# Side-chain swaps in a minibinder against a Helicobacter oxidoreductase

The target is an SDR family oxidoreductase from an unclassified Helicobacter.

Target sequence: MLTKWGGGIENFIHCGGEAIFGPIRYFDYNQSIKSFNINFFSCCEIIATLLKKPNKPHLKNIILISSISALRGYKGSSIYGASKACLDSLTRSLCDELSPQIKINSIILGNIPTKATAQLEMQKPPPSGEGKCEDVSALVDFLLSSGYLSGQNIVLDGGRSSIGN

Starting binder: DKVIIIAIKDEDDEDDDDEDDGFYLVPKKYKDPDGKERRDLLFYFGKGNATASLLKKIRKALEELLESN

Backbone model:
Amino acid sequence: MLTKWGGGIENFIHCGGEAIFGPIRYFDYNQSIKSFNINFFSCCEIIATLLKKPNKPHLKNIILISSISALRGYKGSSIYGASKACLDSLTRSLCDELSPQIKINSIILGNIPTKATAQLEMQKPPPSGEGKCEDVSALVDFLLSSGYLSGQNIVLDGGRSSIGN
Amino acid sequence: DKVIIIAIKDEDDEDDDDEDDGFYLVPKKYKDPDGKERRDLLFYFGKGNATASLLKKIRKALEELLESN
Repeated sequence: MLTKWGGGIENFIHCGGEAIFGPIRYFDYNQSIKSFNINFFSCCEIIATLLKKPNKPHLKNIILISSISALRGYKGSSIYGASKACLDSLTRSLCDELSPQIKINSIILGNIPTKATAQLEMQKPPPSGEGKCEDVSALVDFLLSSGYLSGQNIVLDGGRSSIGN
Repeated sequence: DKVIIIAIKDEDDEDDDDEDDGFYLVPKKYKDPDGKERRDLLFYFGKGNATASLLKKIRKALEELLESN
């Protein structure tokens, strides 16, 4: 006999997805709203659903994967960066509203090399070298177990956004 | 002991090109180092069109997942 969950969802991690890039003069509302649906409104929909019966008493952690494109300006990432910045703002806005039961934090993620990003990456590596998926999962695990971190927008980028030009 | 982020792909893709929203809601159970069971939900978007109906599809899929407990 297999019991599926025995309870509700305790930890929600939102990674988002693909976004558009391009000069602002090529702005298209329909393409832009798809990016916001993927990166931001999906998160809102899931959180709202998890806060209703039957799941509400079980929810303890929310982690939103943001981007250094929300923190620093990069050509061609204006709409994408805005969509990710919404997650950082939502994190701060929900921190008090969802306390004390639920902690919410965002991870402002630098570039993690994948086969899809190899040719368009920054020429200069971050001070700590290239990031890895294990770096992200280690921070996620730490946040899930932490009792005193909530409402934070935590940069994980190897120092890239902290240094000068 | 470490959390592995696994991309679970639904191989049951349709040939319909108009409304194919490829998102993933991945429930995962694991035990923390203290032996206590934890229940995660991971959301990510794979590929396809993120139409206006995406949010309704996400809500319905999540409600069905929660009811199957």

Every structure here is a computer model, and every binding outcome is predicted from those models rather than measured.

## Arg38→Tyr/Phe45→Tyr/Gly46→His/Leu66→Trp

On the binder's third strand, Arg38 grazes target Glu10, Asn11 and Leu144, while Phe45 pairs its backbone with target Gly16 and rests on target Ile38. Loop residue Gly46 has no steady partner, and helix residue Leu66 meets target Asn55. Is this variant at least as good as the starting binder?

Result: No, it is predicted to fall far short. No reliable complex emerges. The added rings may crowd the interface, but no single swap can be blamed.

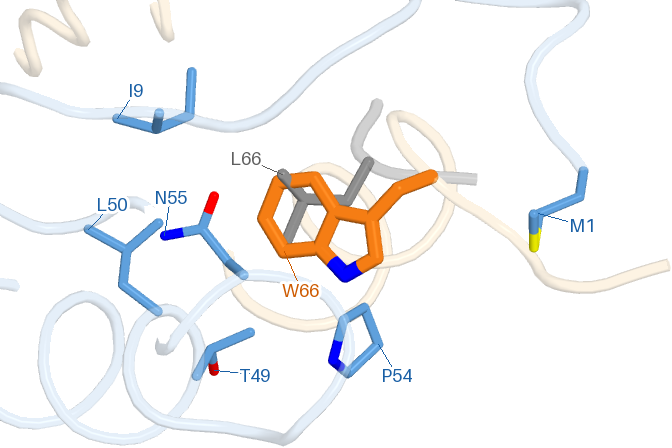
Leu66→Trp near target Ile9, Leu50 and Asn55, with the old side chain gray, the new one orange and target residues blue. Dashes in these pictures mark polar contacts in a single prediction; a bond that most other predictions lack is treated as absent in the text.

## Lys28→Gln

Lys28, on the binder's second strand, only brushes target Trp5. If the binder carried glutamine here, would binding get stronger?

Result: Yes, predicted binding gets much stronger, and this becomes the running best. Gln28 also just brushes Trp5. Binder Arg38 gains a hydrogen bond to target Ser145, while binder Arg39 loses one to Trp5's backbone. These shifts do not explain so large a gain.

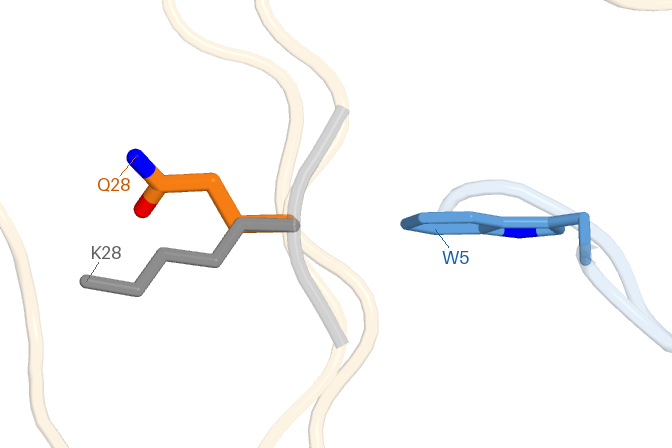
Lys28→Gln beside target Trp5.

## Phe43→Leu/Leu65→Pro

Binder Phe43, on the third strand, lies against target Phe12, His14, Ser42 and Ile46 and pairs its backbone with target Ile13 and Cys15. Helix residue Leu65 grazes target Met1. Are these swaps likely to strengthen binding?

Result: No, they probably weaken it greatly, and the binder's placement becomes uncertain. Leucine may underfill the ring's site, and proline tends to disrupt helices. Either could be responsible.

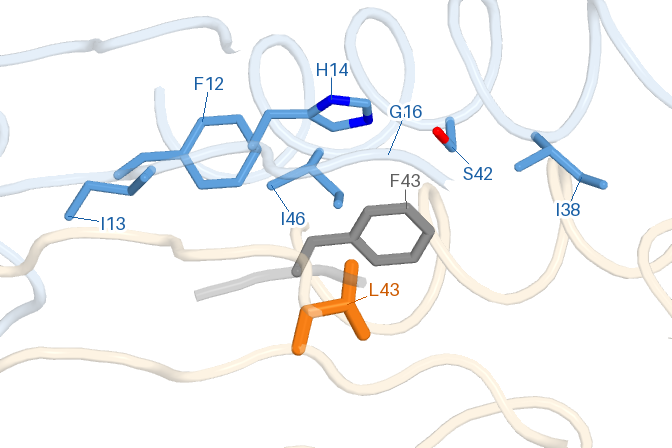
Phe43→Leu, laid onto the earlier pose, among target Phe12, His14, Ser42 and Ile46.

## Asn49→Gly

Asn49, in the loop before the binder's helix, barely reaches target Lys34. Does a glycine variant at least match the running best?

Result: No, it is predicted to be far worse, with no dependable pose. So faint a contact hardly accounts for that. Glycine may loosen the loop that positions the helix.

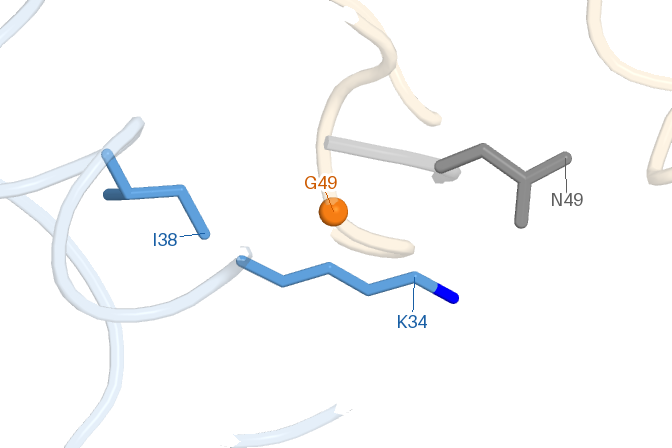
Asn49→Gly, laid onto the earlier pose, near target Lys34 and Ile38.

## Pro27→Ile/Glu37→Asp

Binder Pro27, on the second strand, rests on target Trp5, and Glu37, on the third, skims target Glu10. Would these swaps strengthen binding?

Result: No, modelled binding weakens instead. Ile27 packs against target Ile9, and Asp37 still skims Glu10. Binder Glu63 gains a salt bridge to target Lys52, but binder Arg38 loses its salt bridge to target Asp141 and its hydrogen bond to target Ser145. Those losses may outweigh the gains.

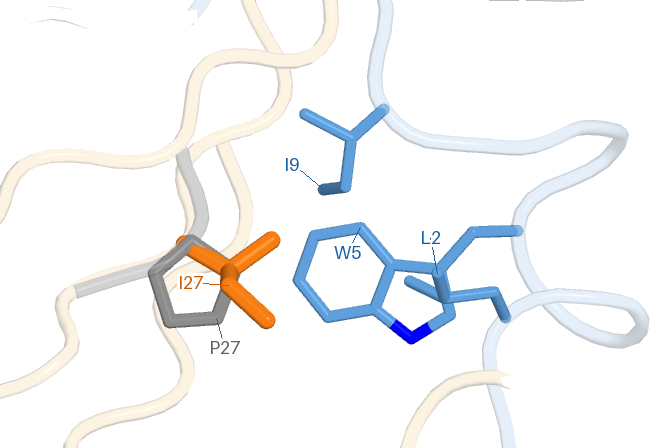
Pro27→Ile near target Leu2, Trp5 and Ile9.

## Pro27→Phe/Phe45→Ser

Binder Pro27 sits against target Trp5. Binder Phe45 covers target Ile38 and bonds through its backbone to target Gly16. Is this pair likely to strengthen binding?

Result: Yes, the prediction improves, and both swaps enter the running best. Phe27 reaches target Ile9, and Ser45 hydrogen-bonds to the backbone of target Gly17. Binder Phe23 now packs on Ile38. A ring plausibly suits the greasy Ile9, and a small hydroxyl the exposed glycine backbone, though the credit cannot be divided.

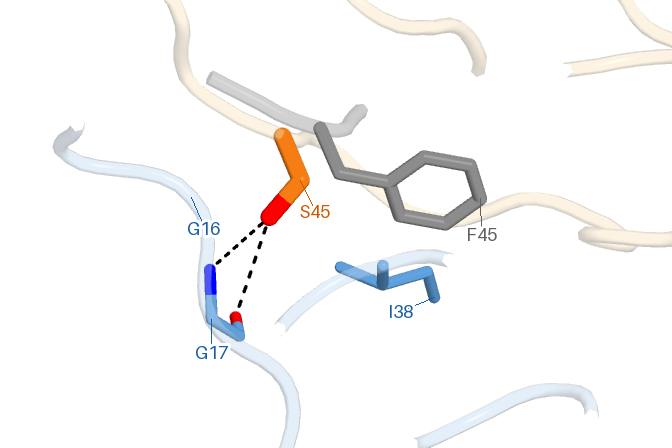
Phe45→Ser beside target Gly16, Gly17 and Ile38.

## Lys29→Phe

Lys29, on the binder's second strand, has no steady partner in the running best. Is a phenylalanine variant at least as good?

Result: Yes, it is predicted to be about equal, and the running best stays. Phe29 packs on target Trp5, but binder Arg38 and Asn49 lose hydrogen bonds to target Ser145 and Lys34, respectively. The changes may cancel.

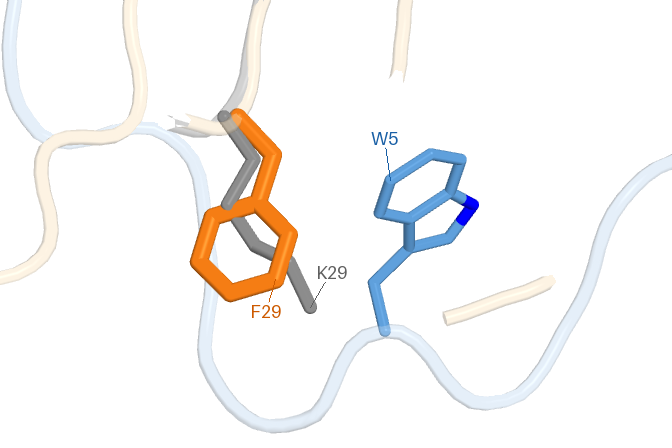
Lys29→Phe beside target Trp5.

## Phe27→Pro/Arg39→Lys/Leu42→Ile/Ser45→Thr

Binder Phe27 touches target Ile9. Along the binder's third strand, Arg39 lies over target Gly7 and Gly8, salt-bridges target Glu10 and pairs with the target's backbone. Leu42 meets target Ile13, and Ser45 bonds to target Gly17. Would this variant bind more strongly?

Result: No, it is expected to bind far more weakly, and no trustworthy pose is found. The third-strand swaps look conservative, but altered shapes may upset a close fit. Losing the ring at position 27 could also contribute.

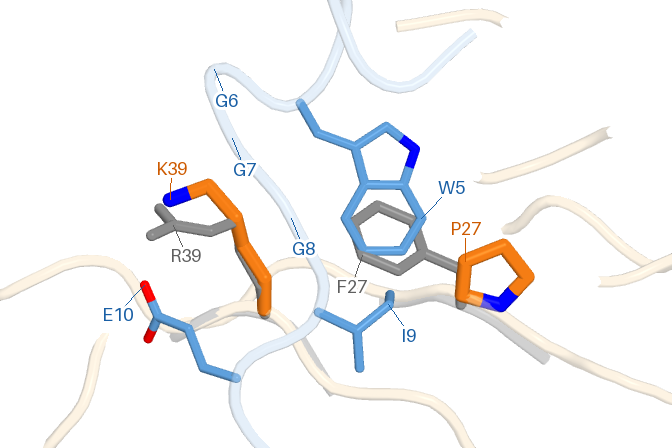
Arg39→Lys and Phe27→Pro near target Trp5, Gly7, Gly8, Ile9 and Glu10.

## Ile4→Leu/Asp21→Arg/Gln28→Arg/Ile58→Leu

Binder Ile4 (first strand), Asp21 (a loop) and Gln28 make no steady target contact. Helix residue Ile58 packs against target Ser42 and Ile46. Are these swaps likely to strengthen binding?

Result: Yes, predicted binding improves, and all four join the running best. Leu58 keeps the same partners, Leu4 grazes target Trp5, and neither new arginine holds a contact. Binder Arg38 gains a bond to target Asp141's backbone, and binder Leu42 reaches target Cys15. Leucine's helix preference or reduced negative charge on this acidic binder might help, but neither effect is isolated.

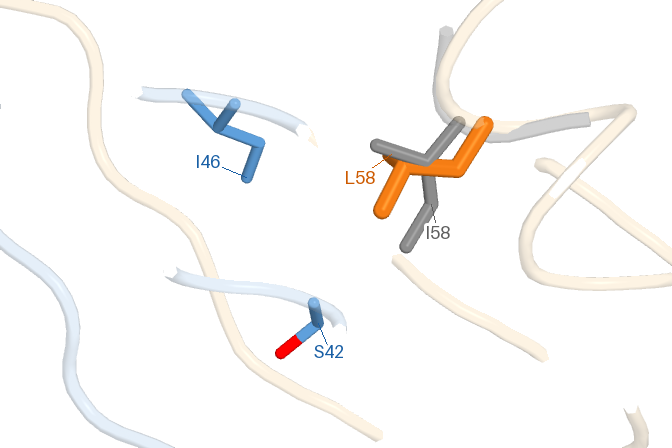
Ile58→Leu against target Ser42 and Ile46.

## Phe27→Ala/Lys47→Phe/Ala50→Glu/Leu66→Met

Binder Phe27 now spans target Trp5 and Ile9. In the binder's loop, Lys47 grazes target Glu18, while Ala50 touches target Ile38 and bonds through its backbone to target Asn37. Binder Leu66 meets target Ile9 and Asn55. Does this variant hold level with the running best?

Result: No, it falls short in the prediction. Phe47 still only grazes Glu18, and Glu50 loses the Asn37 bond. Ala27 keeps only Trp5, and Met66 shifts toward target Thr49, Leu50 and Pro54. Both leave Ile9, and that lost nonpolar cover may be part of the cost.

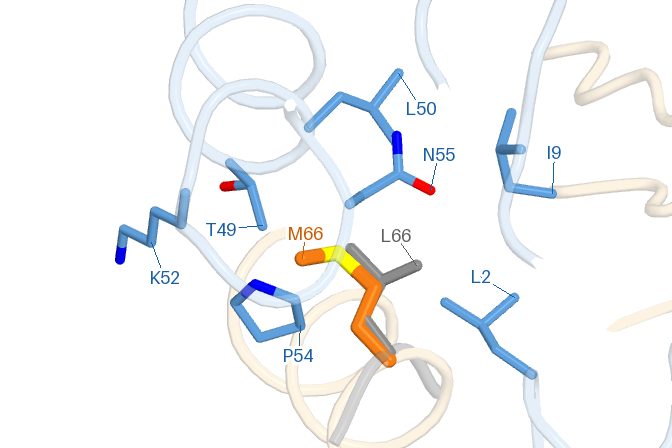
Leu66→Met among target Ile9, Thr49, Leu50, Pro54 and Asn55.

## Glu67→Ala

Glu67, just past the binder's helix, brushes target Met1. Would alanine here make binding stronger?

Result: No, computed binding stays about the same, and the swap is not kept. Ala67 has no steady partner, while neighboring Leu65 settles on Met1. The glutamate probably contributes little.

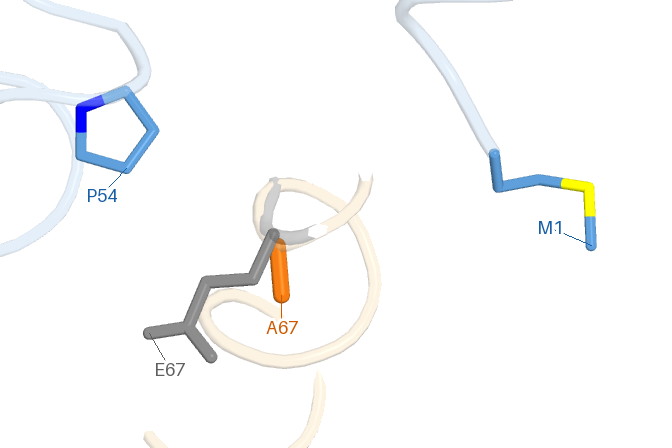
Glu67→Ala near target Met1 and Pro54.

## Lys2→Arg/Tyr44→Ser

Lys2, on the binder's first strand, has no steady target contact. Tyr44, on the third, skims target Cys15 and Gly16. Is this pair likely to strengthen binding?

Result: No, it probably weakens it sharply, leaving no convincing complex. The contacts offer little explanation. Tyr44 may support the binder's own fold, but it is not tested alone.

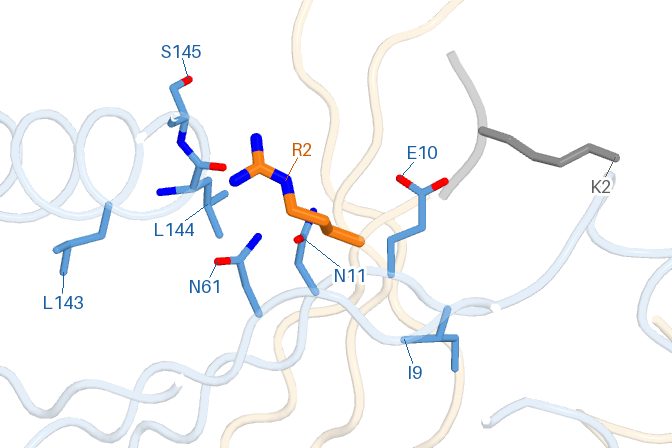
Lys2→Arg, laid onto the earlier pose, near target Glu10, Asn11 and Leu144.

## Phe23→Leu/Ser45→Asp/Glu63→Val/Glu64→Gln

Binder Phe23, on the second strand, and Ser45 both touch target Ile38, and Ser45 pairs with target Gly16. On the binder's helix, Glu63 salt-bridges target Lys52 and Glu64 grazes target Met1. Does this variant at least equal the running best?

Result: No, it is predicted to fall far below. Leu23 barely reaches Ile38, Val63 cannot form the salt bridge, and Gln64 only brushes target Leu2. Asp45 keeps the backbone pairing but brings a negative charge near target Glu18. Thinner packing and poorer charge matching may both contribute.

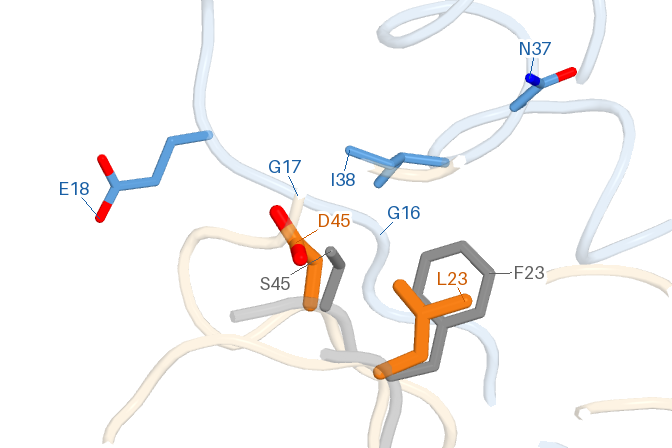
Ser45→Asp and Phe23→Leu near target Gly16, Gly17, Glu18 and Ile38.

## Glu37→Phe/Ala52→Val/Leu62→Ile/Leu66→Lys

Binder Glu37 grazes target Glu10. Along the binder's helix, Ala52 brushes target Asn37, Leu62 packs on target Ile46, Thr49 and Leu50, and Leu66 meets target Ile9 and Asn55. Would these swaps tighten binding?

Result: No, modelled binding becomes much weaker. Phe37 and Val52 remain marginal. Ile62 loses Leu50, and Lys66 trades its partners for target Pro54. This largely nonpolar patch probably fits the leucines better than a differently branched or charged side chain.

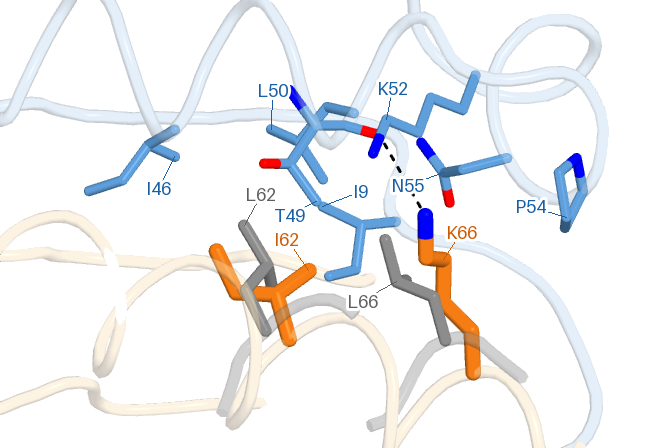
Leu66→Lys and Leu62→Ile near target Ile9, Ile46, Leu50 and Pro54.

## Glu67→Asp

Binder Glu67 makes only glancing contact with target Met1. Is a shorter acid likely to strengthen binding?

Result: No, the swap is probably neutral, and the running best is unchanged. Asp67 still grazes Met1. Binder Arg59 loses its salt bridge to target Glu45 without apparent cost. As with alanine, position 67 seems tolerant.

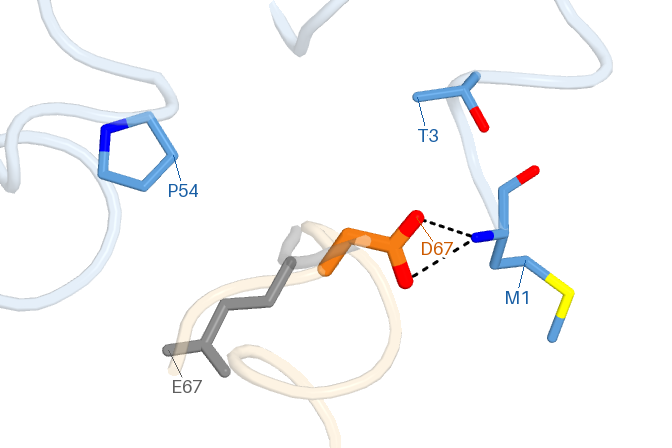
Glu67→Asp near target Met1, Thr3 and Pro54.

## Phe23→Tyr/Arg38→Lys/Glu63→Phe/Leu66→Phe

Binder Arg38 salt-bridges target Asp141, hydrogen-bonds to its backbone and to target Ser145, and rests on target Leu144. Binder Phe23 covers target Ile38, binder Glu63 pairs with target Lys52, and binder Leu66 touches target Ile9 and Asn55. Can this variant match the running best?

Result: No, it is predicted to do far worse. Tyr23 keeps Ile38, and Phe66 extends to target Leu2, Leu50 and Pro54. However, Phe63 has no steady partner, and Lys38 merely grazes target Glu10. Lysine lacks arginine's broad hydrogen-bonding tip, and the extra packing apparently cannot offset the polar losses.

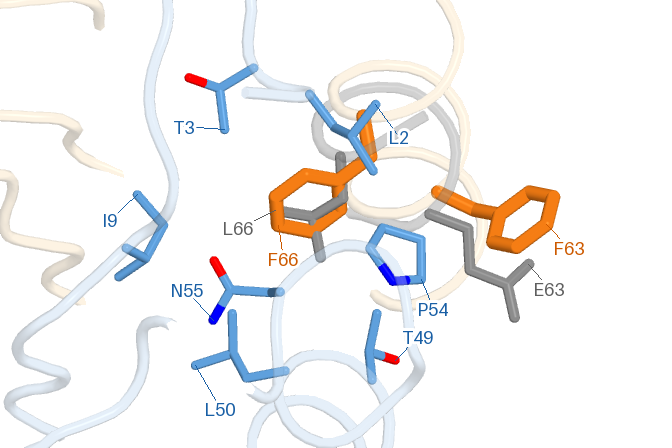
Leu66→Phe and Glu63→Phe near target Leu2, Ile9, Leu50, Pro54 and Asn55.

## Asp40→Leu

Asp40, on the binder's third strand, hydrogen-bonds to target Asn11 and packs against it and target Ile13. Would leucine here strengthen binding?

Result: No, predicted binding weakens. Leu40 keeps the packing but cannot make the hydrogen bond, and nearby Arg38 loses its hold on target Asp141. Aspartate probably helps organize this polar corner.

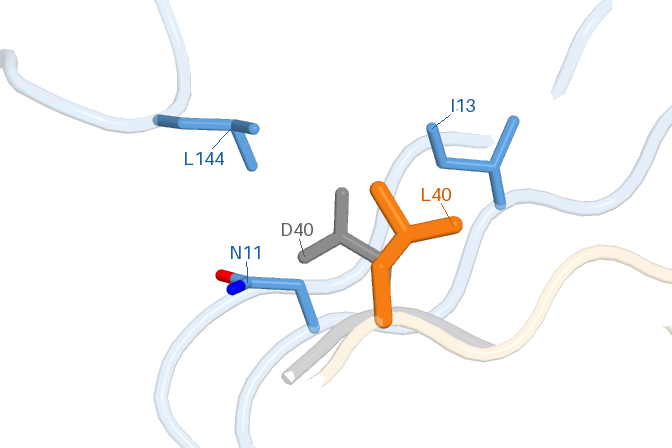
Asp40→Leu near target Asn11, Ile13 and Leu144.

## The best design and what this target wants

The overall best carries Ile4→Leu/Asp21→Arg/Pro27→Phe/Lys28→Arg/Phe45→Ser/Ile58→Leu. It is predicted to bind far better than the start, with a confidently modelled interface.

Final binder: DKVLIIAIKDEDDEDDDDEDRGFYLVFRKYKDPDGKERRDLLFYSGKGNATASLLKKLRKALEELLESN

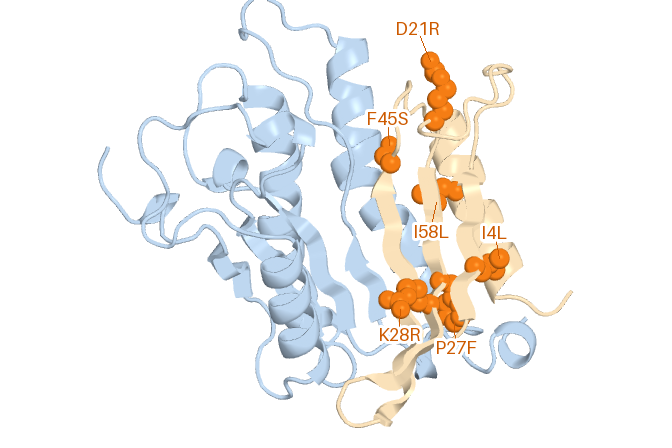
The whole final complex, with the target pale blue, the binder pale orange and side chains that differ from the start as orange spheres.

The predictions favor a binder strand that pairs with the target's backbone from Glu10 to Gly16. On that strand, they favor Arg38 toward target Asp141 and Ser145, Arg39 over the target's glycine loop, and a hydrogen-bonding Asp40 toward target Asn11. Nonpolar Leu41, Leu42 and Phe43 supply the packing, followed by a small Ser45.

Beside the strand, the favored design places Phe23 on target Ile38 and Phe27 on target Trp5 and Ile9. Its helix lays Leu55, Leu58, Leu62 and Leu66 across target Phe41, Ile46, Leu50 and Ile9, with Glu63 meeting target Lys52.

The clearest swaps to avoid are Asn49→Gly and Asp40→Leu, each unfavorable alone. Variants replacing binder Arg38, Phe43, Glu63 or Leu66 also fare poorly, though always alongside other swaps. Binder positions 29 and 67 tolerate the changes tried, and extra contacts alone do not ensure better predicted binding.